The target was a phytanoyl-CoA dioxygenase from an unclassified Oleiphilus, possibly a single domain of it, and the binder was an 85-residue minibinder. All structures and outcomes described here were computed, and none was measured in an experiment.

Target sequence: MSNKYDKYKKKKFWKEMLPALSISGTENKVIPESKYFDLELNRSTLVAEGYQEFPEVLSNKEVTKLRDGIIALHKNQMLPVFCMLFDEYWQCVAKFQKLLVNVLGAEALMLPDFWAWHVDPKKSESGWGPHRDKLSNTLTHDGMPKSLTMWIALSDATPKNGCMYMVPADQDPYYLSFDTKDVPTDMQSVRALPAKAGTAFIWNQRVFHWGGKSQKTSVSPRISIAFEFQRGDIAPYNEPLLPLQLFPDFETRLRLVGKQILQYRHMYGFSDDLTSLAQSFFKTSG

Starting design: MDYEDQKVIIMNLGGGEIEPVLLEDVIPFYEELKKEGKYPKLVKQLEEEIKKRKKSPPDIAYSVTPEEEDIEVVKSFLKSLEEAR

The two are predicted to dock like this:
């Protein structure tokens, strides 16, 4: 007798739900270097402010494909994070190889801590509340990141639909106060980070930030994805660490997605059924 | 990107409670409080931040940290915005 979760372990189920996207039969090959984004890192800005914006990195065609995948998942009552079962999201991350190497060094690795959002203004939903991505020291001695978050807008992100907000590093009195959850008391230097679809931000994981609340007057949800990375020459902040160039096979993607669902269960209050589904991804189907 | 009509003021309520509010919603709140005359410290804070915010780029968000005595009226305002939406 089939387990009630067995259908979710089949590529066919997901391909039929999102027919415009791909799940390759084997581990994906590295994309050609000619497809890497050629983005100019501003080191002084990254050190001083803790973040950098790269406007409209993704083409309209890329944005539409990735955004529509998350919309389709949402319409089928699947979490946005299931987008990471599909090749196109891994291919998108791989295009940032040059930027990530410039920030983190030649041995840069992807952390398993990816997530995706569909912030619905009709439900007055919010992004994640005020936080730092890491409480520990994520800086080299010269102020460059040991670890990094990359956040990509797949829809326009605005104050009305819940854009990001942050305190620039050089305006945050607790930026270097490691292993505490201190909140800046002076918010006069907070920046709203509105973004056109296809814009990427990177930030050092000490930066204090949050996703705003959406308003019902907004006609469009805020759709976005985020990824985390670290230097290869330091102890892992989380496991498994993934190469930037190689994409995992489908079964590994299921386990990675399941891991993320379980990791953020406390933030969302996921149903027992969803929790059990995520747990089932650690069991071999055959 | 042009978000001139979406400028915000941050209501910093302490303890990690941070609420970005559209300038267009803050202004009527300020005007009502000013007419009532009951919250002089908050009125002054709002007046200064509204003035700064009108002149600033959209990506800069100014904040108001209400005094302890004014927290309740700000929370009441934020709740009324939730209910009206």
């Amino acid at each position: 007798m089939s387990n009630k979760y067995d259908k979710y372990k089949k590529k066919k189920f997901w391909k039929e739900m999102l027919p415009a996207l791909s799940i390759s039969g084997t581990e994906n090959k590295v994309i050609p270097e000619s497809k890497y984004f050629d983005l100019e890192l501003n080191r002084s800005t990254l050190v001083a402010e803790g973040y950098q914006e790269f406007p409209e990195v993704l083409s309209n065609k890329e944005v539409t494909k990735l955004r529509d995948g998350i919309i389709a998942l949402h319409k089928n009552q699947m979490l946005p994070v299931f987008c990471m079962l599909f090749d196109e999201y891994w291919q998108c991350v791989a295009k940032f190889q040059k930027l990530l190497v410039n920030v983190l060094g030649a041995e840069a690795l992807m952390l398993p801590d990816f997530w995706a959002w569909h912030v619905d203004p009709k439900k007055s939903e919010s992004g994640w509340g005020p936080h730092r991505d890491k409480l520990s020291n994520t800086l080299t001695h010269d102020g460059m990141p040991k670890s990094l978050t990359m956040w990509i807008a797949l829809s326009d992100a605005t104050p009305k639909n819940g854009c990001m907000y942050m305190v620039p590093a050089d305006q945050d009195p607790y930026y270097l106060s490691f292993d505490t959850k201190d909140v800046p008391t002076d918010m006069q230097s907070v920046r709203a980070l509105p973004a056109k679809a296809g814009t990427a931000f990177i930030w050092n994981q000490r930066v204090f930030h949050w996703g705003g609340k959406s308003q019902k007057t907004s006609v469009s949800p805020r759709i976005s994805i985020a990824f985390e990375f670290q230097r290869g020459d330091i102890a892992p902040y989380n496991e498994p660490l993934l190469p930037l160039q190689l994409f995992p096979d489908f079964e590994t993607r299921l386990r990675l997605v399941g891991k993320q669902i379980l990791q953020y269960r406390h933030m969302y209050g996921f149903s027992d059924d969803l929790t059990s589904l995520a747990q089932s991804f650690f069991k071999t189907s055959g | 990107m042009d978000y001139e009509d979406q400028k915000v003021i941050i209501m910093n309520l302490g303890g990690g409670e941070i609420e970005p509010v559209l300038l267009e919603d803050v202004i009527p709140f300020y005007e009502e409080l000013k007419k009532e005359g009951k919250y002089p410290k908050l009125v002054k804070q709002l007046e200064e931040e509204i003035k700064k915010r009108k002149k600033s780029p959209p990506d800069i968000a100014y904040s108001v940290t209400p005094e302890e005595e004014d927290i309740e009226v700000v929370k009441s305002f934020l709740k009324s915005l939730e209910e009206a939406r």

The starting design sat on a site made mostly of target loops, plus the strand residues Y165 and W210. Near the binder's N-terminus, M1 and Y3 lay around target P194, and Q6 hydrogen-bonded to target T158 and the backbone of K160. The binder's first two strands placed V8, I10 and P20 against target Y165, and I18 against target P130, M187, F208 and W210. Further along, binder D59 and A61 made backbone hydrogen bonds with target A192 and V190, while S63 bonded to target M187 and Q188. At the far end, binder E82 formed a salt bridge with target K213, and R85 touched target Q215 and K216.

Each mutant was made from the best design so far, called the baseline, and compared with it.

The first mutant carried I18→F, D59→N and R85→M, and its predicted affinity fell below the baseline's. It could not be placed on the target with confidence, so its contacts were unknown. The edits put a rigid ring at the hydrophobic patch around target F208 and removed charges beside target A192 and K216, but none could be blamed individually.

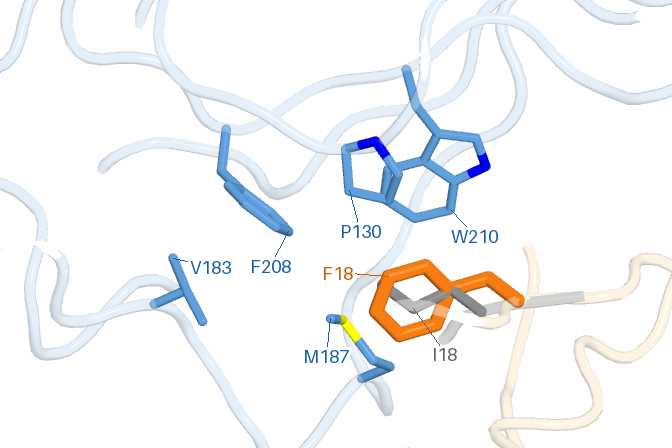
The I18→F edit near target P130, M187, F208 and W210, with the old side chain gray, the new one orange and the target's residues blue. Each close-up shows one of several predicted models, with close polar atoms joined by dashes; some don't hold up in repeat predictions, and the text doesn't count them.

After Q6→N and R85→I, predicted binding was sharply reduced. Again no reliable pose emerged. Asparagine keeps glutamine's amide but is one carbon shorter, so it may have fallen short of target T158 and K160. The branched isoleucine replacing the terminal arginine could also have been responsible.

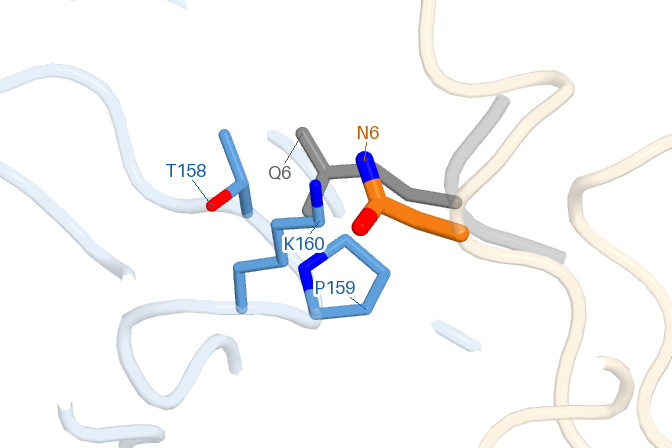
The Q6→N edit beside target T158, P159 and K160.

Y3→R and S63→R were evaluated together, and the computed verdict was strongly unfavorable. The binder's position became uncertain. Y3 had rested its ring on target T158 and P194, and the small S63 had bonded to target Q188 and the backbone of M187. A long, positively charged arginine could plausibly have disturbed either arrangement.

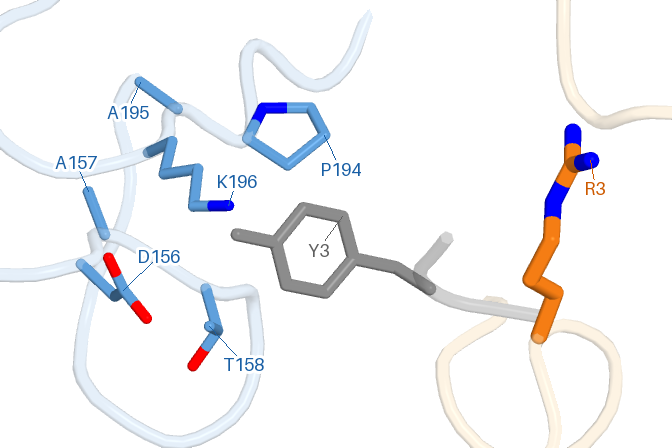
The Y3→R edit, laid onto the earlier design's pose, near target D156, T158, P194 and K196.

The P20→E mutant was expected to bind more strongly than the baseline. In the binder's second strand, proline had only touched target Y165. Glutamate kept that contact, reached target G212, and hydrogen-bonded to W210 and the backbone of K213. The gain probably came from a side chain long enough to lie along the tyrosine and still offer a polar tip to nearby donors. This mutant became the baseline.

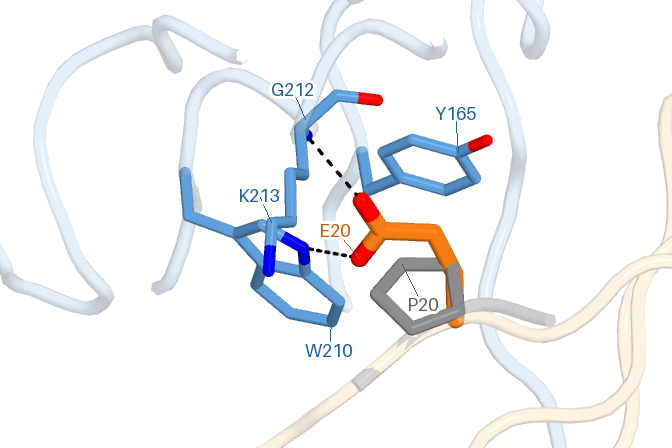
The P20→E edit among target Y165, W210, G212 and K213.

With Q6→E and G16→L, modelled affinity decreased. E6 preserved the hydrogen bonds of Q6, and L16 made contact with target V183 and F208 where glycine had only grazed the surface. However, binder I18 lost its hold on F208, and binder E19 lost a salt bridge to target K213. The leucine may have displaced a useful neighbor, although the two edits were not tested separately.

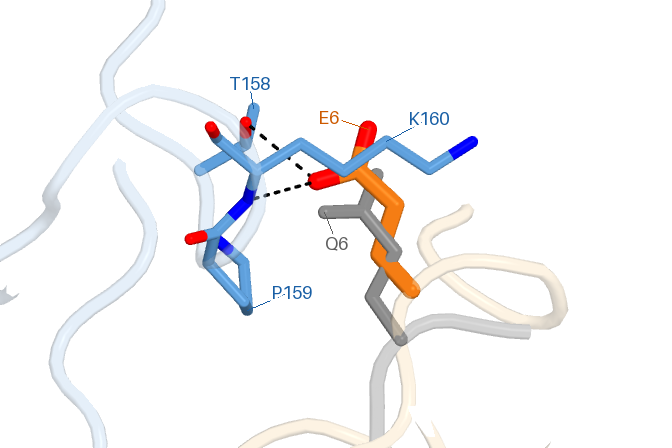
The Q6→E edit beside target T158, P159 and K160.

Predicted binding after Q6→H, V8→A and I18→K was greatly reduced. No dependable pose was found. Histidine changed the hydrogen-bonding geometry near target T158, alanine offered less surface to target Y165, and lysine brought a charge to the patch around target F208. Any of these could have been costly.

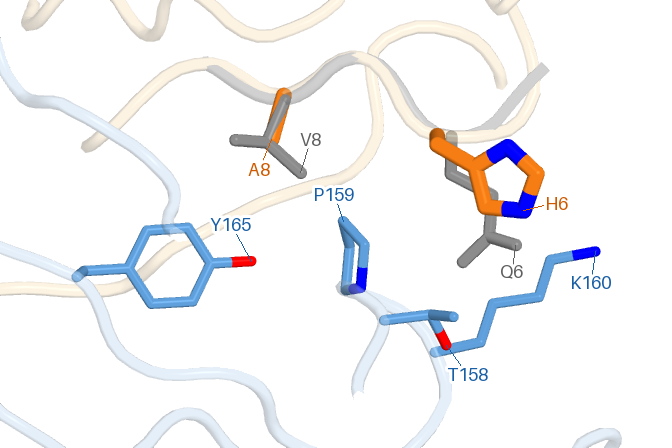
The Q6→H and V8→A edits, laid onto the earlier design's pose, near target T158, P159, K160 and Y165.

R53→Q was assessed alone, and the prediction was neutral. This position in the binder's second helix made no lasting contact with the target as either arginine or glutamine, which fitted the lack of effect. The baseline stayed as it was.

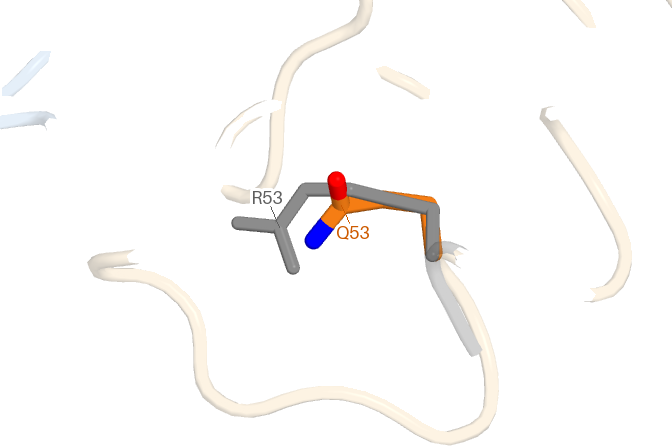
The R53→Q edit, with no target residue close enough to be drawn.

The mutant combining I18→W, K54→E and A61→V was predicted to bind more tightly than the baseline. W18 met the same target residues as isoleucine had, P130, M187, F208 and W210, but with a broad aromatic face. V61 kept the backbone bond and contact with target V190 and also reached Y165, R191 and A192. Binder position 54 stayed clear of the interface. Fuller hydrophobic packing was a reasonable explanation, though no one edit could claim the credit. All three were carried forward.

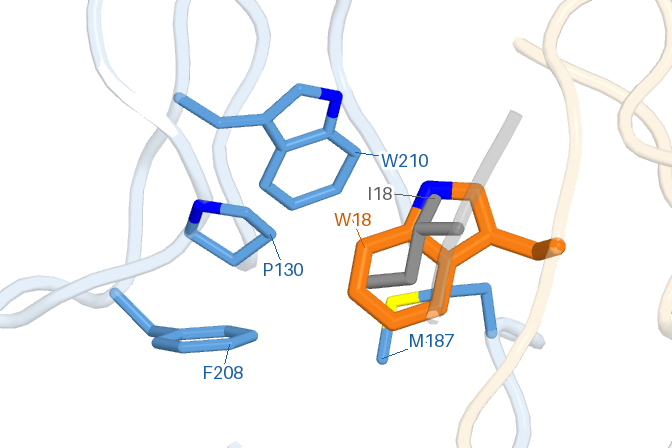
The I18→W edit against target P130, M187, F208 and W210.

With W18→D on this new baseline, predicted affinity dropped steeply. Aspartate only brushed target T185 and M187, leaving P130, F208 and W210 behind, and binder N12 lost hydrogen bonds to target D186 and M187. This lone edit suggested that the patch needed nonpolar cover, which a short, charged side chain cannot supply.

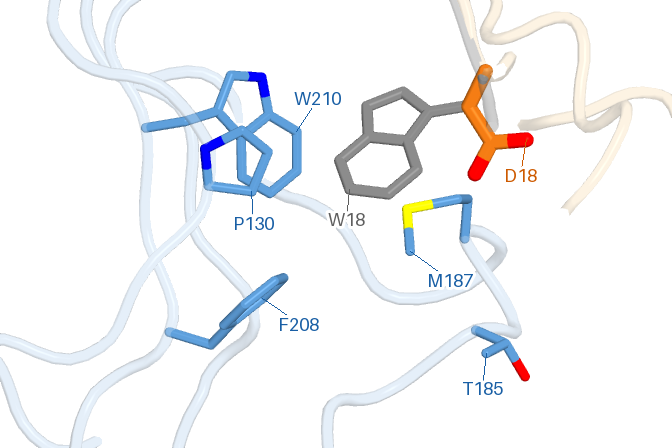
The W18→D edit near target P130, T185, M187, F208 and W210.

After I10→Q and E19→R, modelled binding was reduced. In the binder's first strand, Q10 still touched target M187 but no longer V190. R19 set a positive charge next to target K213, where E19 had made no steady contact in this baseline. Lost nonpolar contact and charge repulsion were both plausible causes, and binder N12 again gave up its bonds to target D186 and M187.

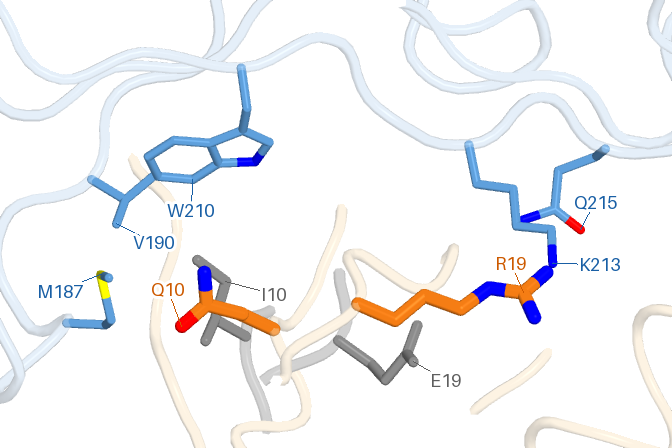
The I10→Q and E19→R edits near target M187, V190, W210 and K213.

P58→V was evaluated next, and the computed call was favorable. In this binder loop, proline had skimmed target A192, and valine only lightly touched A192 and P194, too little to explain the result. Elsewhere, binder N12 switched its hydrogen bonds to the backbone of target T185 and D186, and binder S63 gained contact with target M187. Removing proline's rigid ring may have let the binder settle differently. The edit joined the baseline.

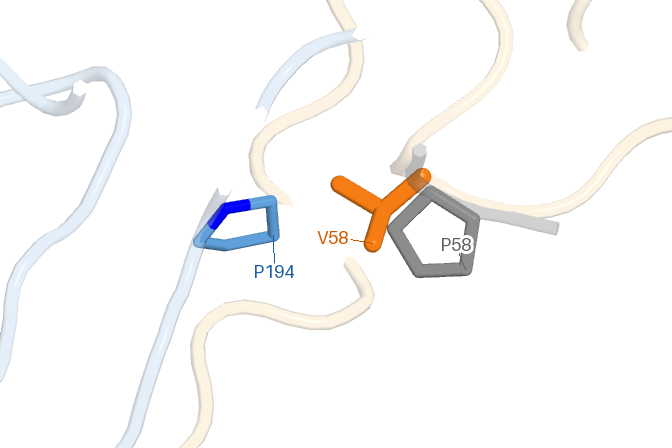
The P58→V edit beside target P194.

The S63→E mutant was expected to bind far more weakly than the baseline. Glutamate still hydrogen-bonded to the backbone of target M187 and Q188, but it brought a negative charge close to target D186, and binder N12 lost its bond to that residue's backbone. Repulsion probably contributed. Since arginine here had also been part of a poor mutant, size may have mattered as well as charge.

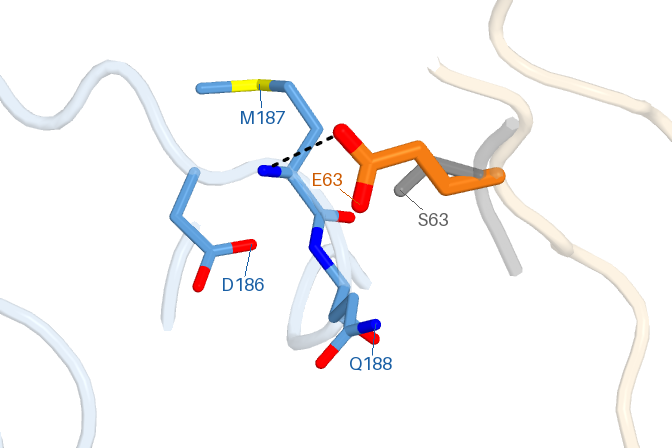
The S63→E edit beside target D186, M187 and Q188.

With N12→W, computed affinity decreased greatly. Asparagine had hydrogen-bonded to the backbone of target T185 and D186, whereas tryptophan merely leaned on M187. Binder I10 and S63 both lost contact with M187, and S63 lost its hydrogen bond there too. The bulky ring apparently unsettled a group of small, well-placed interactions.

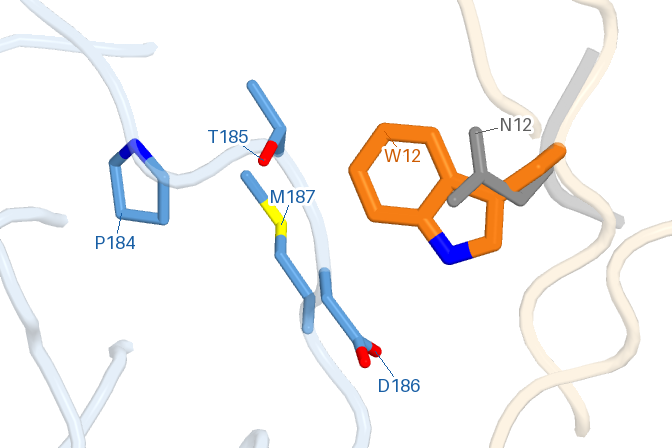
The N12→W edit beside target P184, T185, D186 and M187.

Predicted binding after R53→Q and D59→T was improved. Q53 remained away from the target. T59 kept the backbone hydrogen bond with target A192 and added contact with P194, whose nonpolar ring should suit threonine's methyl group better than a carboxylate. Binder Y3 also gained contact with target K196, and V8 with target Y165. Because R53→Q alone had been neutral on an earlier baseline, D59→T was the likelier source of the gain. Both edits were kept.

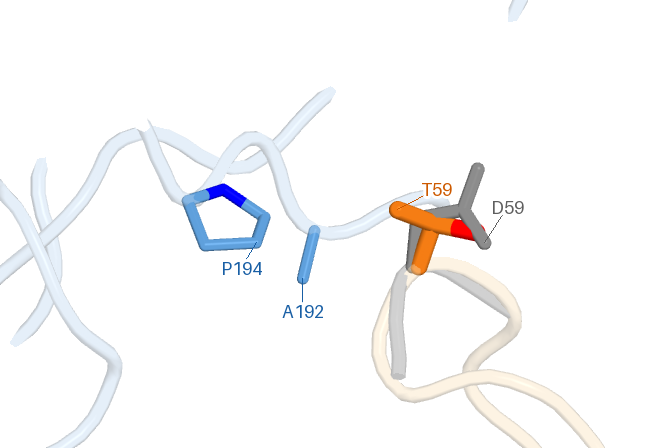
The D59→T edit beside target A192 and P194.

That last mutant was the best design overall, carrying I18→W, P20→E, R53→Q, K54→E, P58→V, D59→T and A61→V. It was predicted to bind far better than the starting design, with a confidently modelled interface.

Final design: MDYEDQKVIIMNLGGGEWEEVLLEDVIPFYEELKKEGKYPKLVKQLEEEIKKQEKSPVTIVYSVTPEEEDIEVVKSFLKSLEEAR

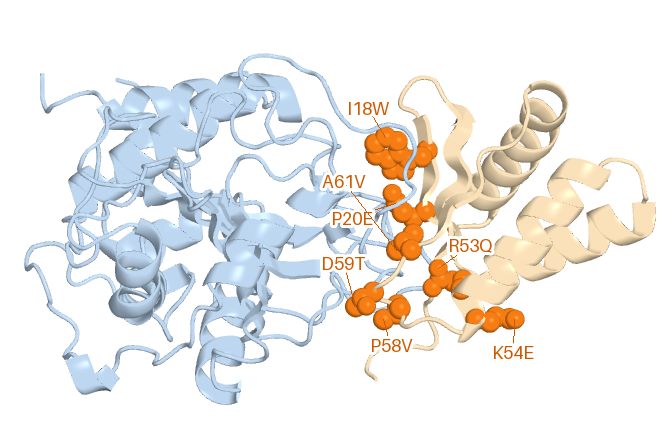
The whole final complex, with the target pale blue, the binder pale orange and the side chains that differ from the start shown as orange spheres.

Taken together, the predictions favored a nonpolar center held in place by specific hydrogen bonds. The best design covered target P130, M187, F208 and W210 with tryptophan at binder position 18, and met target Y165, M187 and V190 with aliphatic side chains at 8, 10 and 61. Glutamate was favored at binder position 20, where it bonded to target W210, and small polar residues at 12 and 63, facing the target loop from T185 to Q188. Binder T59 and V61 paired their backbones with target A192 and V190, with valine preferred to proline at 58. Binder Y3 and Q6 held the edge around target T158, though their replacements were only tested alongside other edits.

The clearest things to avoid, by these predictions, were a short, charged residue at binder position 18, a bulky ring at 12, and an acid at 63 beside target D186. With less certainty, they also disfavored a polar residue at 10 and a positive charge at 19 beside target K213.